# Changing a nanobody against a bacterial cupin

The target is a bacterial cupin type-2 domain-containing protein.

Target sequence: MIEFTCDDTFFERRKSTLESLFQKINLLDLVTDITEYKNFVVSEVNDHVLRIAVIDGEFHWHEHDTDELFMVLEGELIIDLENDKSFKLLPGEIFNVPAHTQHRTRSNGRTVNLCFEKKDNDINGIS

Starting nanobody, numbered sequentially like the target: QVQLQESGGGLVQAGGSLRLTCALSERISNIVVLGWFRQPPGKEREFVASLNTILDSTHYTDSVKGRFTISRDNAENTLYLQMNSLKTEDTAVYYCAAAAYLNSLNLERYDYWGQGTQVTVSS

Computed backbone of the complex, before any changes:
């Protein structure tokens, strides 16, 4: 059994379902067979989510009311900002996009990235 | 946008079988869990079964284990629920649903829902 050192309230309130929730997840193995765009939540931490995305191409320009932290696991992620600024992230690198910052992500080839952010109902769905 | 449409409901005698079908739109890039829920008369909507398309795993509520089977046809983008050995307690409106959360046993994790199809099991 994996033991947590977190606040006991998580265990007490969810104890009846915790055995089904105790799973080690290898993120790269999880998405190995994914060849098209996917973007989904792999875990929650309090009022935040950890999302994984498999991308090849461009995502649309957008912004959020809260910060969005990017981390690259495979490939190269390019983050475009306003005024022709761009940042390239390699595996093992992170980049925080502050709230109210117009940006888009893109890649030239298969890229796997994580995004850590507050829960936001506006992000659920296709597009 | 994702659209889900159930079919295959109807009236069946106890001990009988039905197969429910849920057609999904072709625009489902975020969807990783597919599920079936039901709402018995006078009760709240409850979980029946789920299929995790990333982990290739299924989960069933205890009362339907061994009788119901969830499955999917990727080529036709269709979700199924095979219901065998039906009981009067299985009478409900059945809903298909889809989630963008890897862990989706909770009704609140499902963002896309069908309109529902009535299943009535008579004695």
């Amino acid at each position: 059994m994996i033991e947590f050192t977190c606040d006991d309230t998580f265990f007490e309130r969810r104890k009846s379902t915790l055995e089904s929730l105790f799973q080690k997840i290898n993120l790269l193995d999880l998405v190995t067979d994914i060849t098209e765009y996917k973007n989904f939540v792999v875990s929650e931490v309090n009022d935040h989510v950890l999302r994984i995305a498999v991308i090849d191409g461009e995502f649309h320009w957008h912004e959020h009311d809260t910060d969005e932290l990017f981390m690259v696991l495979e490939g190269e992620l390019i983050i475009d900002l306003e005024n022709d600024k761009s940042f390239k992230l390699l595996p093992g690198e992170i980049f925080n996009v502050p709230a109210h910052t117009q940006h888009r992500t893109r890649s030239n080839g298969r890229t796997v990235n994580l995004c850590f952010e507050k829960k936001d109902n506006d992000i659920n769905g296709i597009s | 946008q994702v659209q889900l449409q159930e079919s295959g409901g109807g009236l069946v005698q106890a001990g009988g079988s039905l197969r429910l079908t849920c057609a999904l739109s072709e625009r489902i890039s975020n969807i990783v869990v597919l599920g079936w829920f039901r709402q018995p008369p006078g009760k709240e909507r409850e979980f029946v079964a789920s299929l995790n398309t990333i982990l290739d795993s299924t989960h069933y509520t205890d009362s339907v284990k061994g009788r119901f089977t969830i499955s999917r046809d990727n080529a036709e983008n269709t979700l199924y629920l095979q219901m065998n050995s039906l009981k009067t307690e299985d009478t409900a409106v059945y809903y298909c649903a889809a989630a963008a959360y890897l862990n989706s046993l909770n009704l609140e994790r499902y963002d896309y829902w069908g309109q529902g199809t009535q299943v009535t099991v008579s004695s």

Every complex here is a computed model, and every binding outcome is a prediction rather than a measurement.

## Round 1

Problem: Binder N30 (CDR1) hydrogen-bonds to the target's G125 backbone, and I54 (CDR2) rests on target L30 and F40. In CDR3, Y101 lies against target V41, E44 and V49, while L102 contacts target L30, F40 and V42 and pairs backbones with V41. Is N30S+I54L+Y101W+L102N predicted to hold the target more firmly?

Solution: No, far less firmly, and the starting design stays. No reliable pose emerges. Polar asparagine probably suits the greasy patch around binder position 102 poorly, though any of the changes could be responsible.

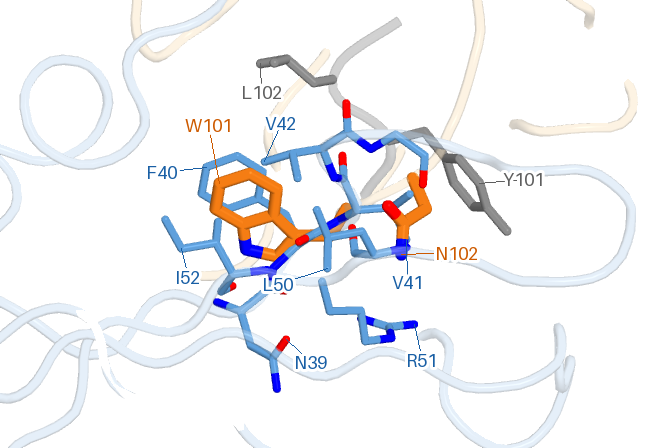
L102N and Y101W overlaid on the earlier pose near target F40, V41 and V42, with old side chains gray, new ones orange and target residues blue. Throughout, dashed lines are the polar contacts of just the one model drawn; some don't hold up in repeat predictions, and the text doesn't count them.

## Round 2

Problem: Binder N30, Y101 and L102 sit as before, and N103 (CDR3) grazes target V42. Classify N30I+Y101F+L102N+N103I as predicted to be affinity-enhancing, affinity-reducing or neutral.

Solution: Strongly affinity-reducing in the prediction, with no dependable placement. Sharing L102N with round 1 strengthens the suspicion against that change without isolating it.

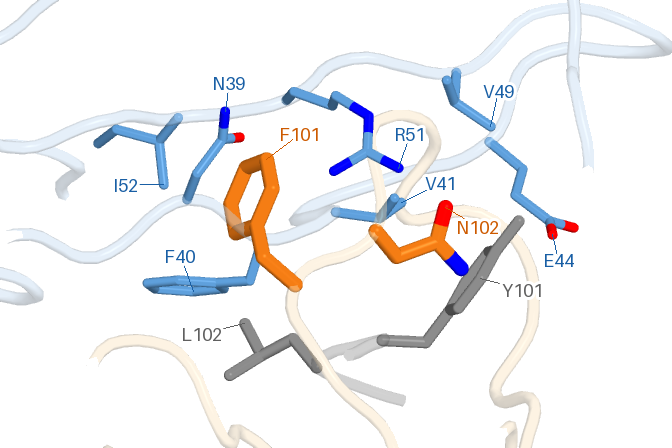
Y101F and L102N overlaid on the earlier pose near target F40, V41 and V49.

## Round 3

Problem: Binder L55 (CDR2) brushes target L30, and Y101 covers target V41, E44 and V49. Would ordering L55G+Y101L be expected to give a better binder?

Solution: No, a much worse one is predicted, and its pose is uncertain. Leucine may cover the target's valines less well than a flat ring, or glycine may loosen CDR2.

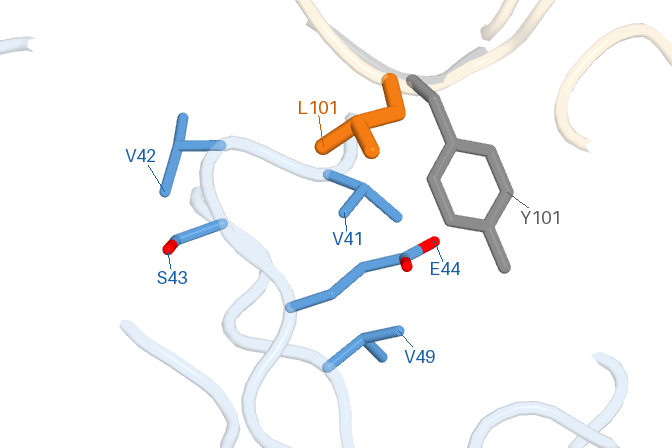
Y101L beside target V41, E44 and V49.

## Round 4

Problem: Binder S104 (CDR3) has no lasting contact with the target. Claim: S104A is a better predicted binder than the running best. Agree or disagree?

Solution: Agree, it is predicted to bind better, and S104A is carried forward. Alanine makes no lasting contact either, so contacts at this position do not explain the gain. It may favor a useful loop shape.

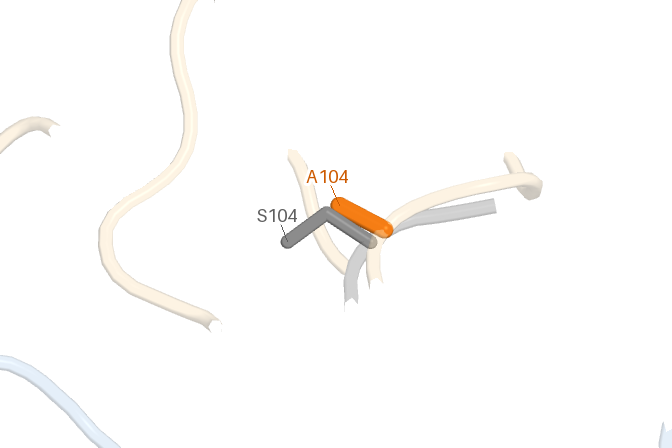
S104A, with no target residue close enough to draw.

## Round 5

Problem: Binder L105 (CDR3) just reaches S16 in a target helix. L105I: good idea or bad idea for predicted binding?

Solution: Neither, really. Predicted binding holds about steady, and leucine stays. Isoleucine loses the faint contact, which apparently contributes little.

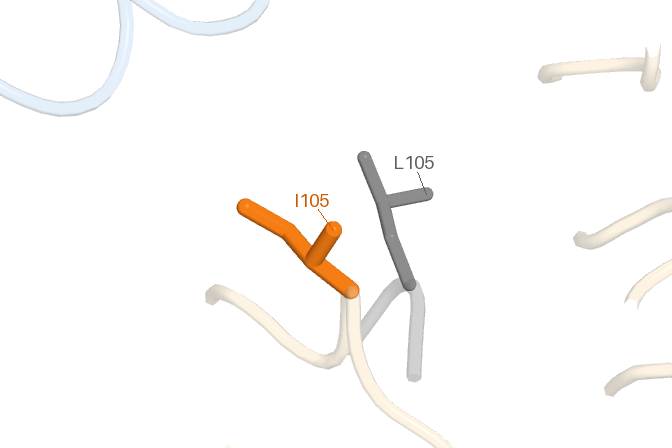
L105I with the old binder overlaid on the new pose and no target residue close enough to draw.

## Round 6

Problem: In the running best, binder A100 (CDR3) pairs backbones with target V41, and N103 hydrogen-bonds to target S20. Does A100E+N103Q leave the target more firmly bound in the model?

Solution: No, about as firmly, so neither is kept. E100 preserves the pairing and adds a salt bridge to target R51. The longer Q103 bonds to target Q23 instead, and binder N30 settles against target N39. The cost of taking polar groups out of water may offset the new bonds.

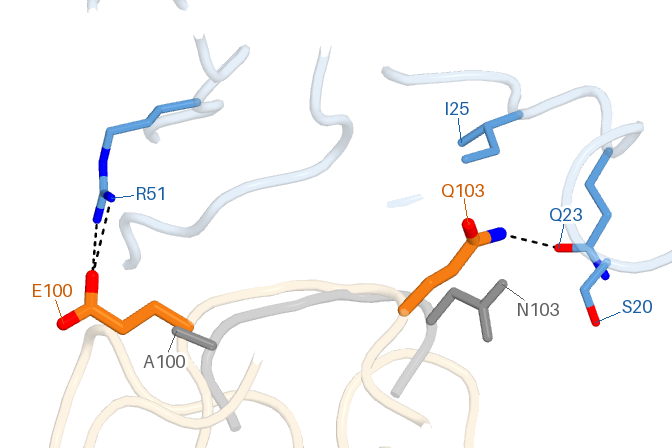
A100E and N103Q with target S20, Q23 and R51.

## Round 7

Problem: In CDR1, binder S29 touches target Y37 and V32 rests on target F40. In CDR3, L102 occupies its hydrophobic patch and R109 forms a salt bridge with target E44. Classify the predicted effect of S29I+V32M+L102K+R109Y on affinity.

Solution: Sharply affinity-reducing, as modelled, with no credible pose. Placing a charged lysine among target L30, F40 and V42 is a plausible cause, though it is not tested alone.

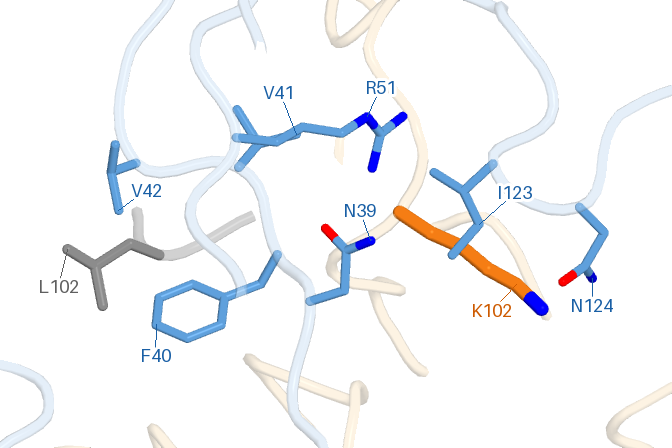
L102K overlaid on the earlier pose near target F40, V41 and V42.

## Round 8

Problem: Binder S29 touches target Y37, and N30 skims target N39, F40 and I123. Binder Y101 and L102 lie along the target's V41 strand. Would S29P+N30L+Y101G+L102H give a better predicted binder?

Solution: No, a far worse one, whose position the model cannot settle. Glycine removes the ring and histidine brings polarity to the leucine's site, probably undermining the central packing. Proline may also constrain CDR1.

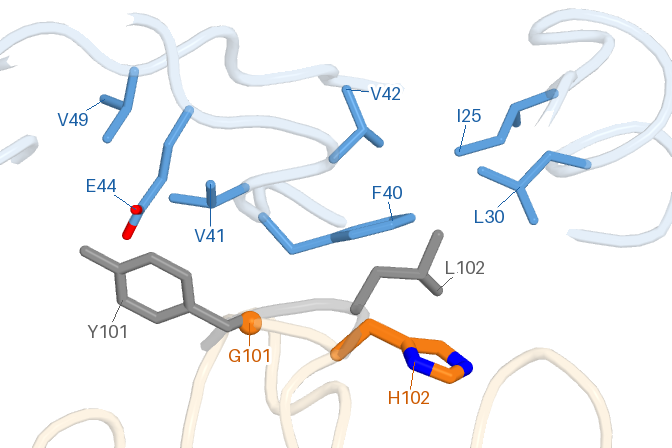
L102H and Y101G overlaid on the earlier pose near target L30, F40, V41 and V49.

## Round 9

Problem: Binder S29 meets target Y37, and A100 pairs with the target's V41 backbone. Claim: S29G+A100E is predicted to bind better than the running best. Agree or disagree?

Solution: Disagree; it is about equal and is not kept. G29 trades the target Y37 contact for a backbone hydrogen bond with target N39, and E100 again reaches target R51. An attractive salt bridge does not guarantee a net gain.

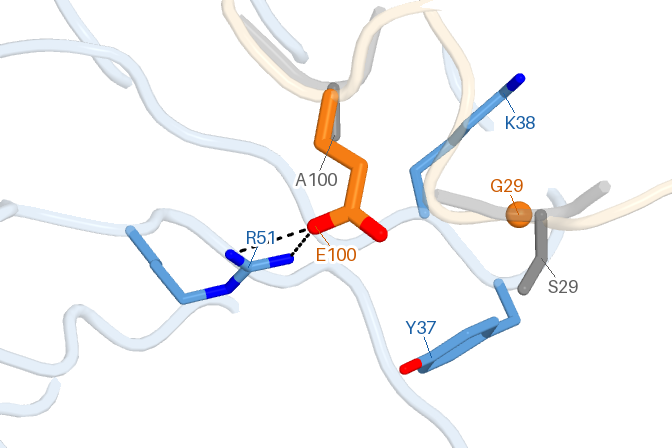
A100E and S29G with target Y37, K38 and R51.

## Round 10

Problem: Binder I28 (CDR1) grazes target K38, A100 pairs with target V41, N103 bonds to target S20, and N106 (CDR3) has no stable contact. I28T+A100E+N103Q+N106S: good or bad for predicted binding?

Solution: Good. Predicted affinity rises, and all four are carried forward. The bonds to target R51 and Q23 return, S106 hydrogen-bonds to target E19, and binder S29 pairs backbones with target N39. T28 still only grazes target K38. Comparison with round 6 points to I28T, N106S or their combination with the other two. Serine's small hydroxyl may suit the acidic E19.

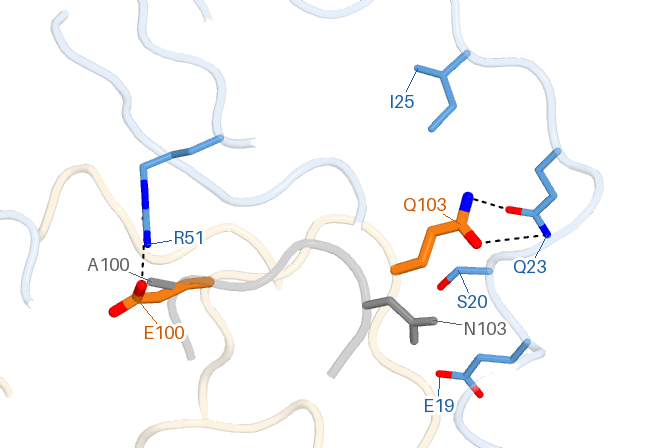
A100E and N103Q with target E19, S20, Q23 and R51.

## Round 11

Problem: Binder S29 contacts target Y37 and N39, Y101 covers target V41 and V49, and S106 bonds to target E19. Binder R109 bridges to target E44 but sits near the like-charged target K119. Is S29A+Y101F+S106T+R109Y expected to bind more firmly?

Solution: No, about as firmly, and the running best stands. A29 keeps serine's contacts and adds target K38, F101 lies on target V41, V42 and S43, and Y109 leans on target E44. T106 loses the bond to target E19, and binder L102 leaves target V42. Gains and losses may cancel. The hydroxyl of binder Y101 appears dispensable in this setting.

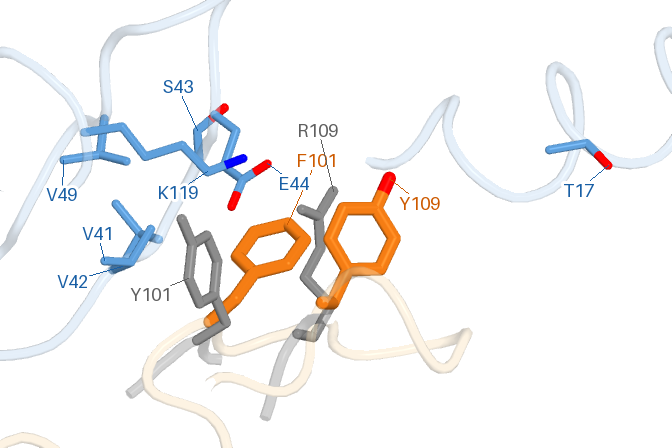
Y101F and R109Y with target V41, V42, S43, E44 and K119.

## Round 12

Problem: Binder T28 grazes target K38, S29 contacts target Y37 and N39, Y101 covers target V41 and V49, and E108 (CDR3) brushes target S16. Is T28G+S29A+Y101R+E108K predicted to enhance affinity, reduce it or be neutral?

Solution: It greatly reduces predicted affinity and yields no trustworthy pose. Round 11 tolerates S29A, so suspicion falls on the others. Arginine may suit the target's valines poorly, and the added positive charge may be unwelcome near target K119.

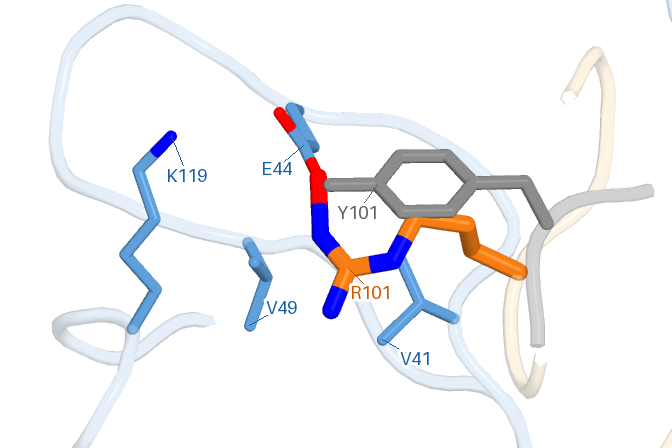
Y101R with target V41, E44, V49 and K119.

## Round 13

Problem: Binder S29 touches target Y37 and pairs with target N39, while A99 (CDR3) has no persistent contact. Would ordering S29G+A99S be expected to give a better binder?

Solution: Yes, a better one is predicted, and both changes are kept. G29 retains only the backbone pairing, and S99 remains out of steady contact. Elsewhere, binder N30 gains a hydrogen bond to target Y37, and I54 reaches target K38. Glycine may let CDR1 resettle, but it brings no net gain in round 9, so A99S or the intervening changes may matter.

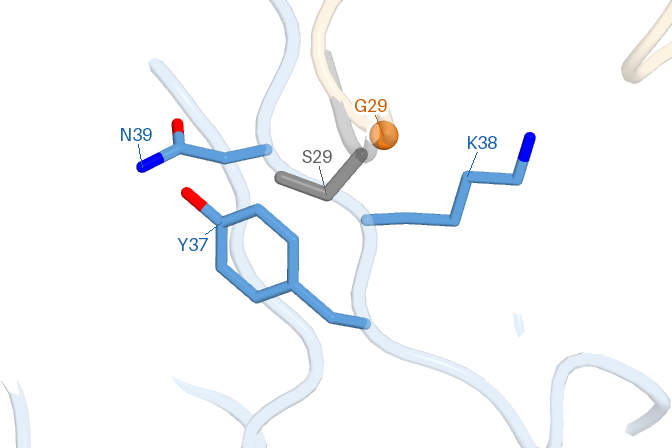
S29G beside target Y37, K38 and N39.

## Round 14

Problem: Binder G29 pairs with target N39, V32 rests on target F40, I54 contacts target L30, K38 and F40, and the S106 backbone bonds to target E19. Claim: G29V+V32S+I54L+S106D improves predicted binding. Agree or disagree?

Solution: Disagree; it is predicted to bind far worse, with no convincing pose. V32S and I54L may disturb the cover over target F40, and aspartate may repel target E19. Their separate effects are unknown.

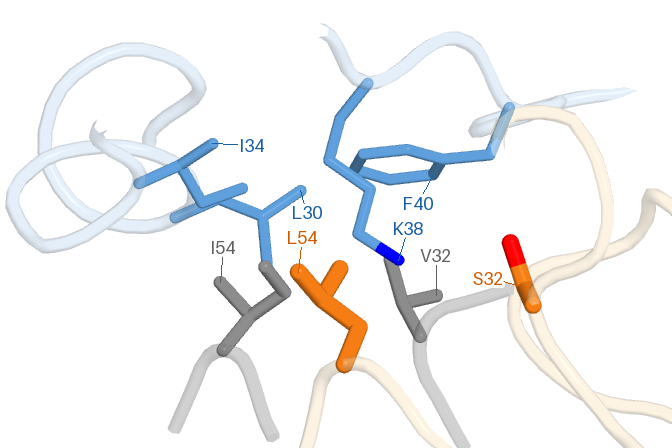
I54L and V32S with target L30, K38 and F40.

## Round 15

Problem: Binder G29 pairs backbones with target N39, and N30 hydrogen-bonds to target Y37. G29Y+N30F: good idea or bad idea for predicted binding?

Solution: Neither. Predicted binding barely moves, and the running best stays. Y29 keeps the pairing and nestles against target Y37, N39 and F59. F30 loses the hydrogen bond and only skims target N39, F40 and R51, while binder I54 leaves target K38. The new packing perhaps just repays those losses.

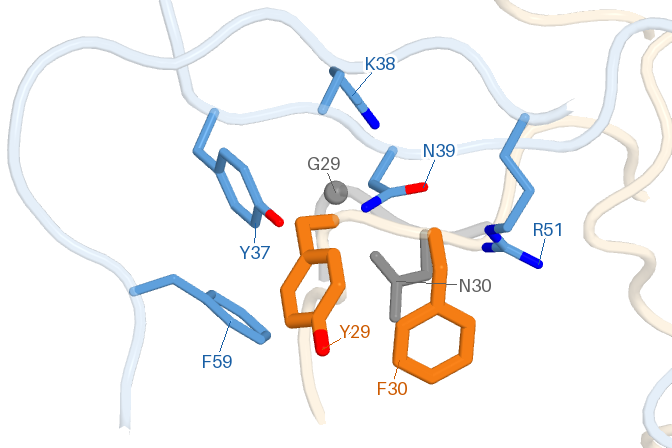
G29Y and N30F with target Y37, N39, R51 and F59.

## What the target wants

The overall best comes from round 13 and carries I28T+S29G+A99S+A100E+N103Q+S104A+N106S. It is predicted to bind far better than the start, with moderate confidence in the modelled interface.

Final sequence: QVQLQESGGGLVQAGGSLRLTCALSERTGNIVVLGWFRQPPGKEREFVASLNTILDSTHYTDSVKGRFTISRDNAENTLYLQMNSLKTEDTAVYYCAASEYLQALSLERYDYWGQGTQVTVSS

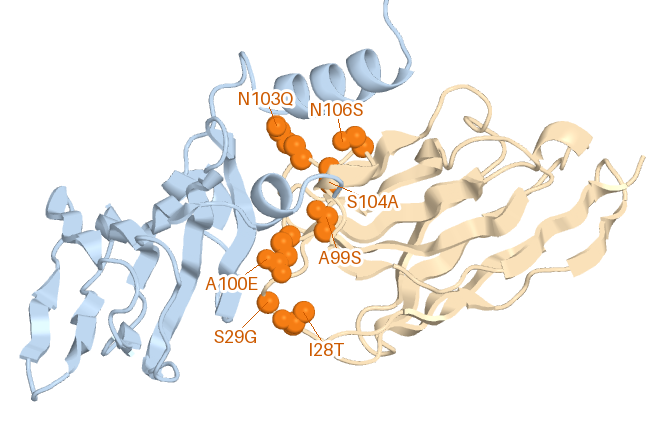
The final complex, target pale blue and binder pale orange, with side chains that differ from the start as orange spheres.

The predictions favor backbone pairing of binder positions 100 and 102 with target V41, and of position 29 with target N39. They favor hydrophobic binder V32, I54 and L102 around target F40, and tyrosine or phenylalanine at binder position 101 over target V41.

Around this core, the favored design is polar. Binder E100 meets target R51, N30 bonds to target Y37, and Q103 bonds to target E19, S20 and Q23. The L105 and S106 backbones also engage target E19, and binder R109 bridges to target E19 and E44, though tyrosine there is tolerated in one combination. Alanine at binder position 104 is the only change that helps when tested alone, while position 29 can accommodate small residues or tyrosine.

The predictions argue against polar or charged residues at binder position 102, against tryptophan or non-aromatic residues at 101, and more tentatively against disturbing V32 and I54. Each warning rests on combined changes, so none proves a single cause.